Mutational analysis of a nanobody against an Iodobacter DUF6869 protein

A helix-borne tryptophan, with another tryptophan and two phenylalanines close by, marks the site examined here on the DUF6869 domain-containing protein of Iodobacter. Beside this aromatic patch lies a helical stretch rich in acidic residues. All structures and binding outcomes described below are computed predictions, not measurements.

Target sequence: MNQPPVISPELISAWIKIQHAGAESEIADQLWWAWEEVFFFSQKNPEHTFAFILATLREDSSNKIMANLSAGPLEDLIENFGESMIEKIEQEAKTNPLFASLLGGVWQGSTPDEIWSRVTAAWDRRGWDGLPDE

Starting nanobody (VHH): QVQLQESGGGVVGPGGSLRLACAFSGRDVTILYIAWFRQTPGEERDFVAAINLKGGSTSYGDFVEGRFTITRDNAKNTVNLQMNFLKPEDTADYYCAAIVRERPYGPYYYWGQGTQVTVSS

Modelled complex:
């Protein structure tokens, strides 16, 4: 029986605090281990990253957290592991409106076009200040 | 704002070594990490290694298996990737990246032009 990875509540809380305080803050200095942990597993472990994103989104869906999840670990997940994760991303977006909205903030970067077309088909761009810069 | 220049790529036989260098500079930005990625045409990007410019901590992709070492030369604004025991599977374009907090919502990547590493028997 496969179970989703369990993400430490301490990690989630610390990462959220950094985002609200800012990367140059004293709080971020004290909690840097959390930023580093998330950054590194987003490069190496797709299941852990996906679980972290979902757990964090359940804890805090404020605009700043949405923006930083989208531009950080979610974008990295798609660029690094899109082929293996796209089906999970699509299924989550169908059943979780907050995740569909989160997905709307991702940029293509190096993501192959086939995967990117599936991302854009699944997302909800309403709530992201509209269109990209001209 | 951020400039990156890779060097050190080339052709070696299996088991050989190469040392890649990434010279970086930035104005009006704080660079958080220097990282190496690799990519083969038609495939997804692989994370190779990163070094935290503030604290010096490092991380490596699992495929590295202790064969590569990332270091920073503080005097020269250069990050090096020592690659030992190279295998044909290590053949790729290697890219240096600077991870900065310029984008208001998260990290932003500046990329070098890449340097080719070819391991052929």
């Amino acid at each position: 029986m496969n179970q989703p990875p369990v993400i430490s509540p301490e990690l989630i809380s610390a990462w959220i605090k950094i985002q609200h305080a800012g990367a140059e803050s004293e709080i971020a200095d004290q909690l840097w281990w959390a930023w580093e942990e998330v950054f590194f597993f987003s490069q190496k472990n797709p299941e852990h990253t996906f679980a972290f994103i979902l757990a964090t989104l359940r804890e805090d869906s404020s605009n700043k957290i949405m923006a930083n999840l989208s531009a950080g670990p979610l974008e990295d997940l798609i660029e690094n592991f899109g082929e293996s994760m796209i089906e999970k991303i699509e299924q989550e977006a169908k059943t979780n409106p907050l995740f569909a909205s989160l997905l709307g903030g991702v940029w293509q970067g190096s993501t192959p076009d086939e995967i990117w077309s599936r991302v854009t088909a699944a997302w909800d761009r309403r709530g992201w200040d509209g269109l990209p810069d001209e | 704002q951020v400039q990156l220049q890779e060097s050190g790529g080339g052709v070696v036989g299996p088991g050989g070594s190469l040392r890649l260098a990434c010279a970086f500079s930035g104005r009006d930005v704080t660079i958080l990490y220097i990282a190496w990625f690799r990519q083969t045409p038609g495939e997804e990007r692989d994370f190779v290694a990163a070094i935290n410019l503030k604290g010096g901590s490092t991380s490596y992709g699992d495929f590295v298996e202790g064969r590569f070492t990332i270091t920073r030369d503080n005097a020269k604004n250069t990050v090096n990737l020592q690659m030992n025991f190279l295998k044909p599977e290590d053949t790729a374009d290697y890219y240096c990246a600077a991870i900065v907090r310029e984008r208001p919502y998260g990290p932003y990547y500046y990329w070098g032009q890449g340097t080719q590493v070819t391991v052929s028997s």

Numbering is sequential along each chain and follows no antibody scheme. Initially, binder L32 and Y33 in CDR1 together cover target W32, W35, F39 and F40, while CDR3 and the framework reach target E75, D76 and E79. Each candidate is made from the working design, the best so far, and compared with it.

(1) What R103G does to predicted binding is strengthen it. The CDR3 arginine lies against target A71 and W107 and pairs with E75, whereas glycine only grazes target A23 and E24. Elsewhere, binder P107 meets target W35, although binder K54 and D62 lose their salt bridges. Glycine may let the loop settle more comfortably. This candidate becomes the working design.

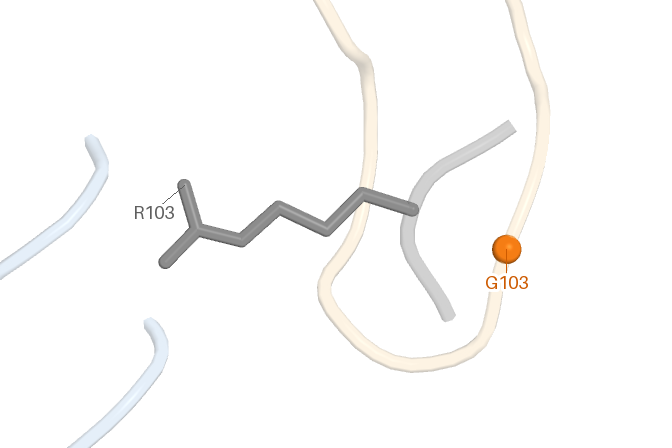
R103G, with the old binder laid onto the new pose, shows the old side chain in gray and the new in orange; target residues, blue in close-ups, are too distant to draw. These views use one predicted model apiece and draw its polar contacts as dashes; the text goes by what most predictions agree on, which may be fewer bonds.

(2) Think of N52H+G106D as a large downgrade to predicted binding. Beforehand, N52 in CDR2 hydrogen-bonds to target E36, and G106 in CDR3 brushes target A23 and N68. The candidate cannot be placed reliably on the target. A bulkier histidine or a stiffer, more acidic loop could be responsible, and neither mutation is kept.

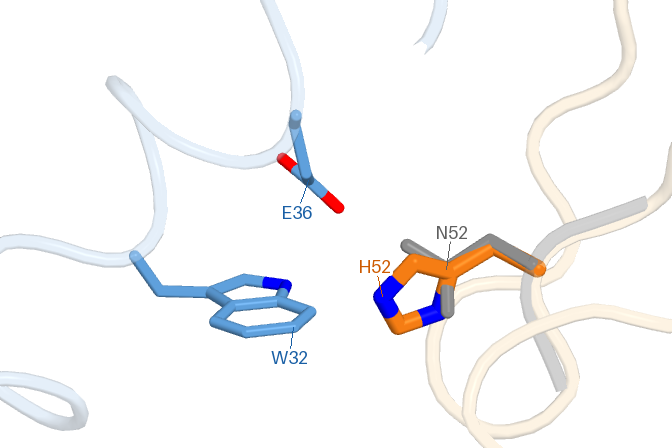
N52H is laid onto the earlier pose, beside target W32 and E36.

(3) It seems that Y108R, when placed in the working design, is highly unfavorable to modelled binding. This CDR3 tyrosine has no persistent target contact, yet replacing it leaves the pose uncertain. The contacts do not explain the result, and tyrosine stays.

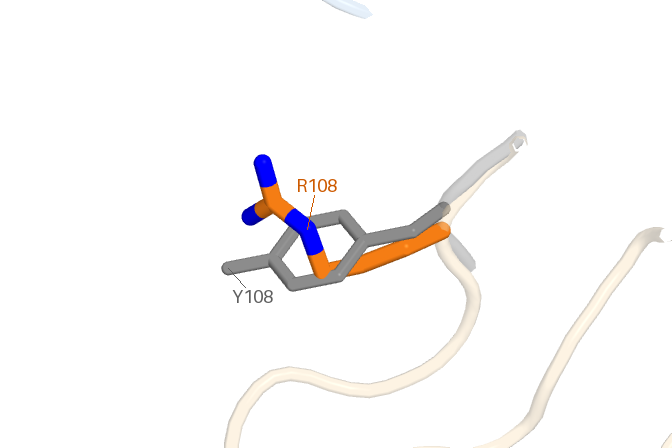
Y108R is laid onto the earlier pose, with no target residue near enough to draw.

(4) What G103V+Y108R+Y109R does to computed binding is weaken it sharply. Within CDR3, V103 finds no steady partner, while R108 reaches target A71, E75 and W107. Binder Y109 touches target F39 and hydrogen-bonds to Q43 and D76; its replacement bonds to target Q43 and N80 and forms salt bridges with D76 and E79. The pose shifts, and binder R45 loses its bridge to target D76. Attractive new charge pairs evidently do not guarantee improvement, and the candidate is dropped.

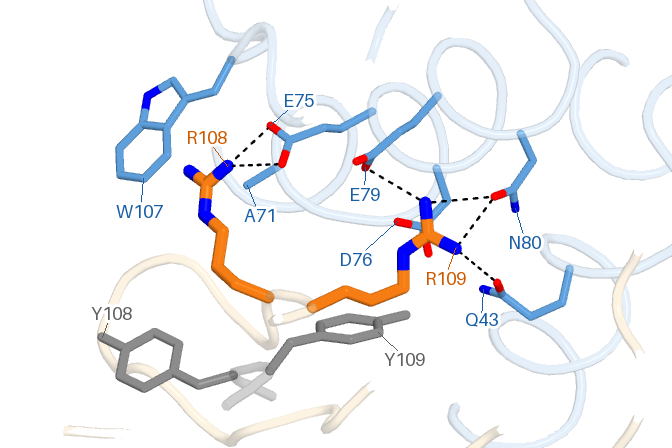
Y109R and Y108R appear with target Q43, E75, D76, E79 and W107.

(5) Think of G55R+G103V+Y109R as a predicted upgrade to binding. In CDR2, where glycine has no lasting contact, R55 pairs with target D29 and rests on W32. Binder V103 meets target A71, and binder R109 again engages target Q43, D76, E79 and N80. As the pose shifts, binder K54 and S57 recover their bonds to target D29 and E36. The arginines plausibly complement the acidic surface, though no mutation is isolated here. All three are carried forward.

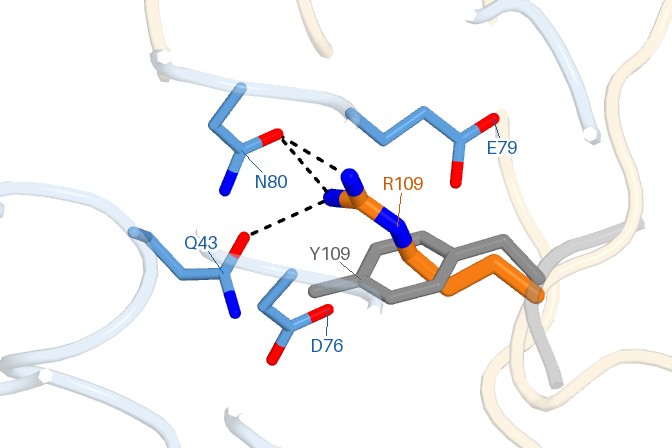
Y109R appears with target Q43, D76, E79 and N80, the old binder laid onto the new pose.

(6) It seems that R101Y is largely inconsequential for predicted binding. Arginine and tyrosine at this CDR3 position both lean on target A23, suggesting that the contact needs no charge. Target W35 gains binder P107 as a neighbor but loses binder L32 and Y108. The working design is unchanged.

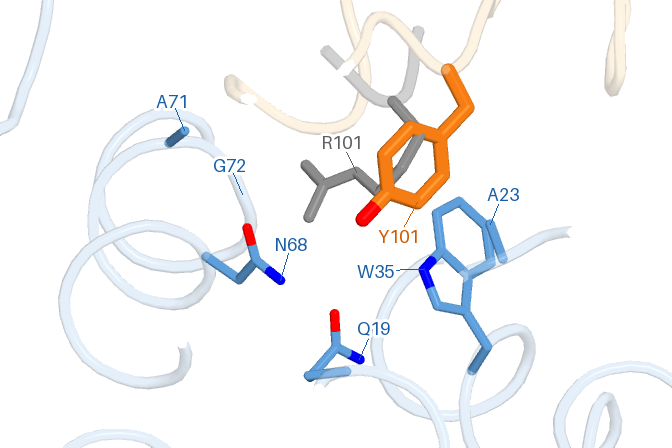
R101Y is shown with target Q19, A23, W35, N68, A71 and G72.

(7) What S57I+V103T+Y108R does to expected binding is weaken it greatly. In the working design, S57 of CDR2 hydrogen-bonds to target E36, and binder V103 touches target A71. Binder Y108 now nestles against target W35, A71, G72 and D76. No dependable pose emerges after mutation. Losing the serine hydroxyl or the aromatic ring may matter, but the effects cannot be separated, and the set is discarded.

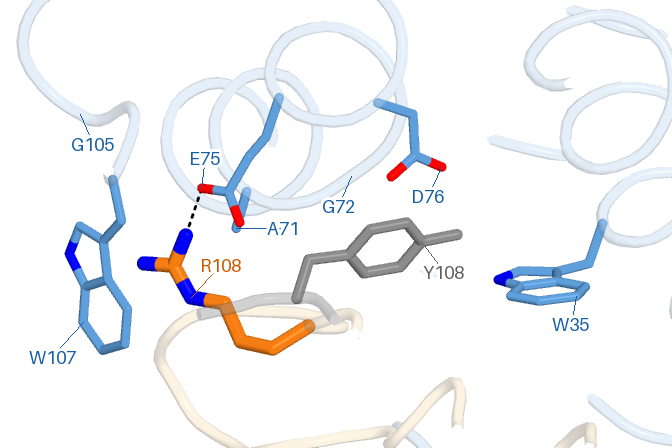
Y108R is shown among target W35, A71, G72, E75, D76 and W107.

(8) Think of L32A+P107D as a severe downgrade to modelled binding. In CDR1, leucine spans target W32 and W35, but alanine scarcely reaches the former. In CDR3, aspartate gives up the proline's contact with target W107. The pose moves, and binder Y33 loses contacts with target W32 and F39. Reduced nonpolar coverage and added negative charge are both plausible causes. Neither mutation is retained.

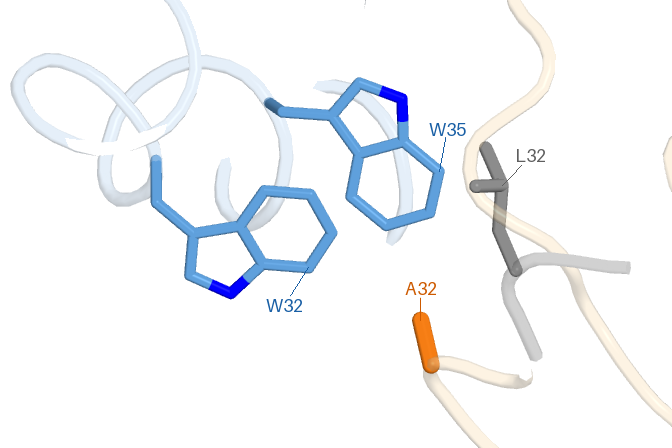
L32A is drawn beside target W32 and W35.

(9) It seems that P107A+Y108R+R109M, when placed in the working design, is very unfavorable to predicted binding. These consecutive CDR3 positions respectively contact target W107, the surface around W35, and the acidic pair D76 and E79. The candidate has no trustworthy pose. Methionine cannot preserve the salt bridges of binder R109, which may contribute, and the working design stands.

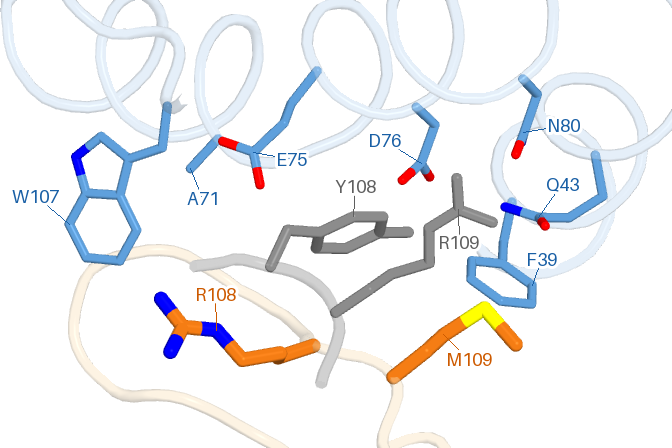
R109M and Y108R appear with target F39, Q43, E75, D76, N80 and W107.

(10) What Y108R alone now does to computed binding is weaken it markedly. Arginine pairs with target E75 and lies on W107, but abandons the tyrosine's packing against target W35, A71, G72 and D76. Binder S59 and Y60 also lose hydrogen bonds to target K44. With these neighbors, the salt bridge apparently fails to repay the lost packing, so the mutation is set aside.

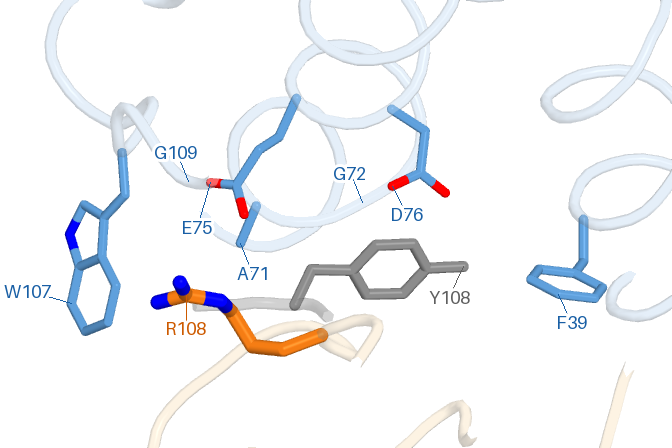
Y108R is drawn with target F39, A71, G72, E75, D76 and W107.

(11) Think of R101Y+P107A+Y108R as an upgrade to predicted binding. Binder Y101 keeps the contact with target A23, while position 107 moves from target W107 to W35. Binder R108 leaves target W35, lies along A71 and W107, pairs with E75 and hydrogen-bonds to the G105 backbone. Alanine may cover what the tyrosine vacates while freeing room for arginine. That pairing is insufficient in candidate 9, which lacks binder Y101 and R109, so the benefit appears to depend on the surrounding loop. All three mutations enter the working design.

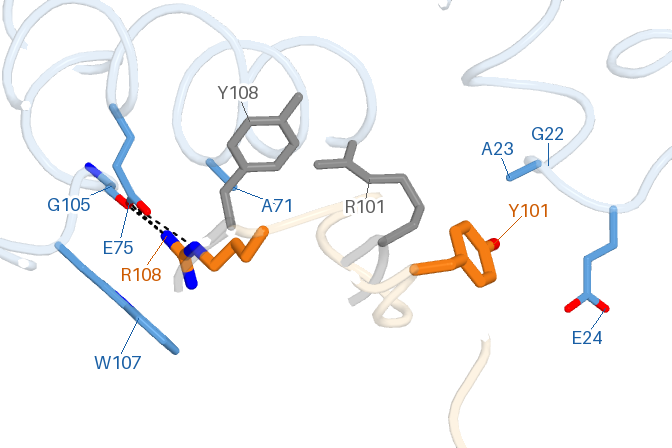
Y108R and R101Y appear with target G22, A23, E24, A71, E75, G105 and W107.

(12) It seems that Y33L+R55I+A107W is unfavorable to modelled binding. Leucine in CDR1 still touches target W35, F39 and F40 but cannot make the tyrosine's hydrogen bonds to target W32 and E36. Isoleucine in CDR2 loses target D29 and W32. The new CDR3 tryptophan packs broadly, including against target W35, F39, P73 and D76, yet this apparently does not offset the losses. The candidate is not adopted.

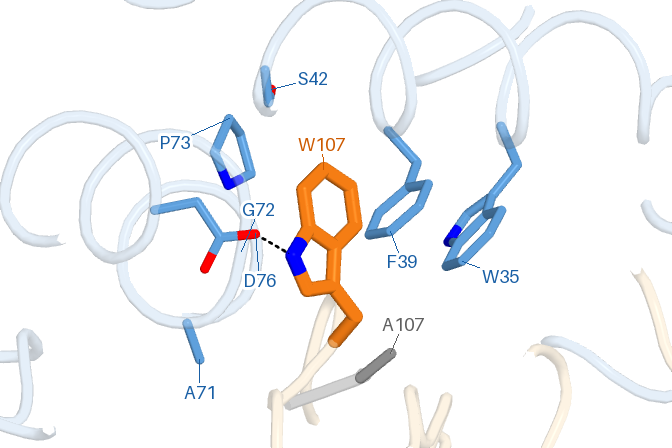
A107W is shown among target W35, F39, S42, G72, P73 and D76.

(13) What R109Y does to predicted binding is weaken it drastically. Restoring the original CDR3 tyrosine removes the arginine that bonds to target Q43 and N80 and pairs with D76 and E79, and the pose becomes unreliable. This single mutation suggests that the remodelled loop depends on positive charge here. Arginine remains.

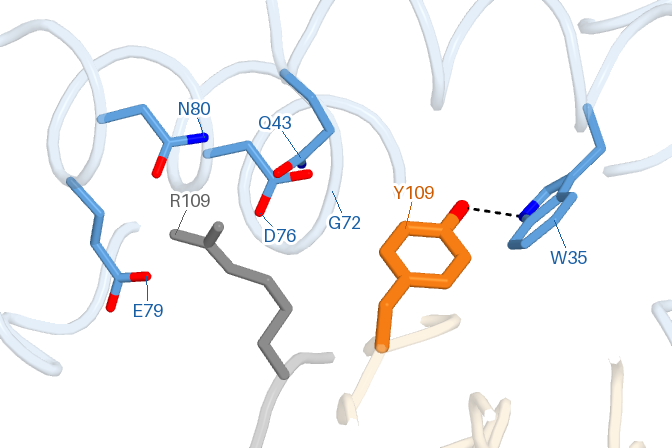
R109Y is drawn with target W35, Q43, G72, D76, E79 and N80.

(14) Think of Y33T+R109L+Y110N as a major downgrade to expected binding. It removes the CDR1 ring lying on target W35, F39 and F40, the CDR3 charge facing target D76 and E79, and a CDR3 tyrosine that only skims target W107. No convincing pose results. Losing binder R109 might suffice, given candidate 13, but the contributions are unresolved. None is kept.

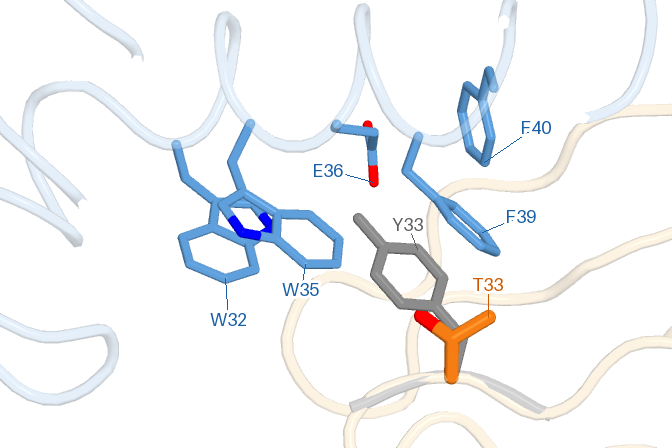
Y33T is laid onto the earlier pose, with target W32, W35, E36, F39 and F40.

(15) It seems that S59L+P104E, when placed in the working design, is favorable to computed binding. In CDR2, serine touches target F40 and hydrogen-bonds to K44; leucine trades that bond for wider packing across target E36, F39 and F40. Position 104 in CDR3 remains in only glancing contact with target A67 and N68. Better coverage of the phenylalanines is a reasonable explanation, although neither mutation is tested alone. Both are carried forward.

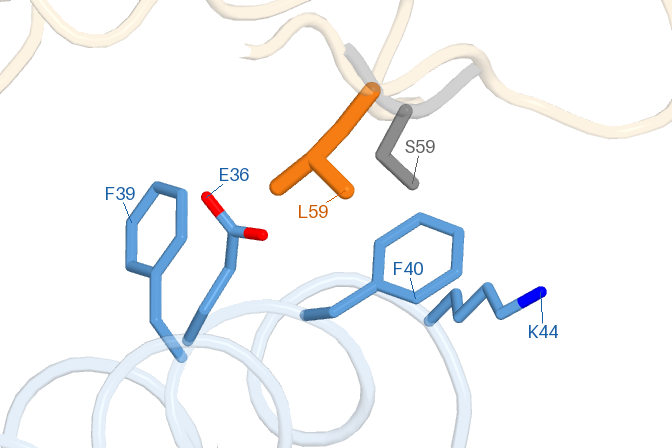
S59L is shown with target E36, F39, F40 and K44.

(16) What Y33P does to predicted binding is weaken it severely. The CDR1 tyrosine hydrogen-bonds to target W32 and E36 and also lies against W35 and F39, whereas proline retains only target W35. The pose shifts, and binder L32 loses that same tryptophan. Proline lacks both the aromatic ring and the hydroxyl, and may also distort the backbone. Tyrosine is retained.

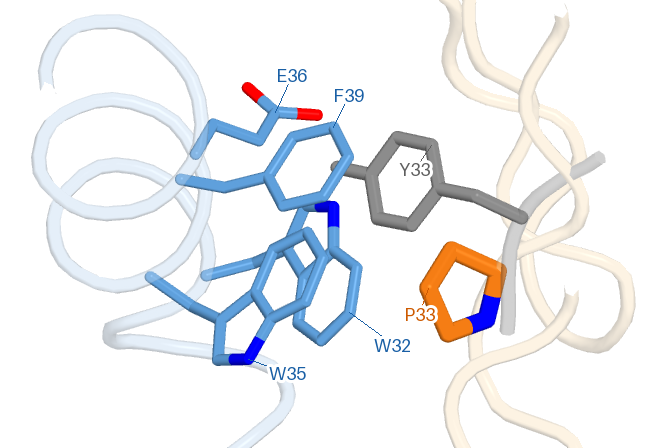
Y33P is drawn with target W32, W35, E36 and F39.

The best design overall is candidate 15, which differs from the start by G55R+S59L+R101Y+R103V+P104E+P107A+Y108R+Y109R. Its predicted binding is far better than that of the starting nanobody, and its interface is modelled with confidence.

Final sequence: QVQLQESGGGVVGPGGSLRLACAFSGRDVTILYIAWFRQTPGEERDFVAAINLKRGSTLYGDFVEGRFTITRDNAKNTVNLQMNFLKPEDTADYYCAAIVYEVEYGARRYWGQGTQVTVSS

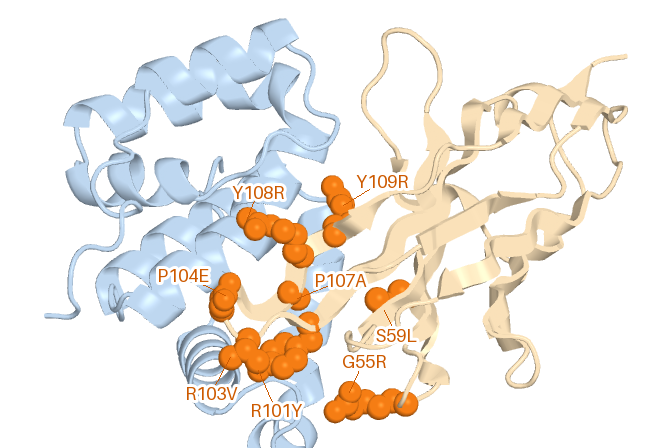
The whole final complex shows the target in pale blue and the binder in pale orange, with side chains that differ from the start as orange spheres.

The predictions favor a binder that covers the aromatic patch and brings positive charge to the acids around it. Over target W32, W35, F39 and F40, they favor tyrosine at binder position 33, whose ring packs while its hydroxyl can hydrogen-bond. Nonpolar binder residues L32, L59 and A107 complete this cover, although the evidence for them comes from combined mutations. On the acidic side, the clearest preference is arginine at binder position 109, facing target D76 and E79. Binder R55 opposite target D29 fits the same pattern, while position 101 accepts either arginine or tyrosine.

The predictions disfavor replacing binder Y33 or R109, and warn less directly against shrinking L32 or placing aspartate at position 106 or 107. They also disfavor adding charge without regard to packing: arginine at binder position 108 can pair with target E75, but belongs to an improved design only alongside binder Y101, A107 and R109.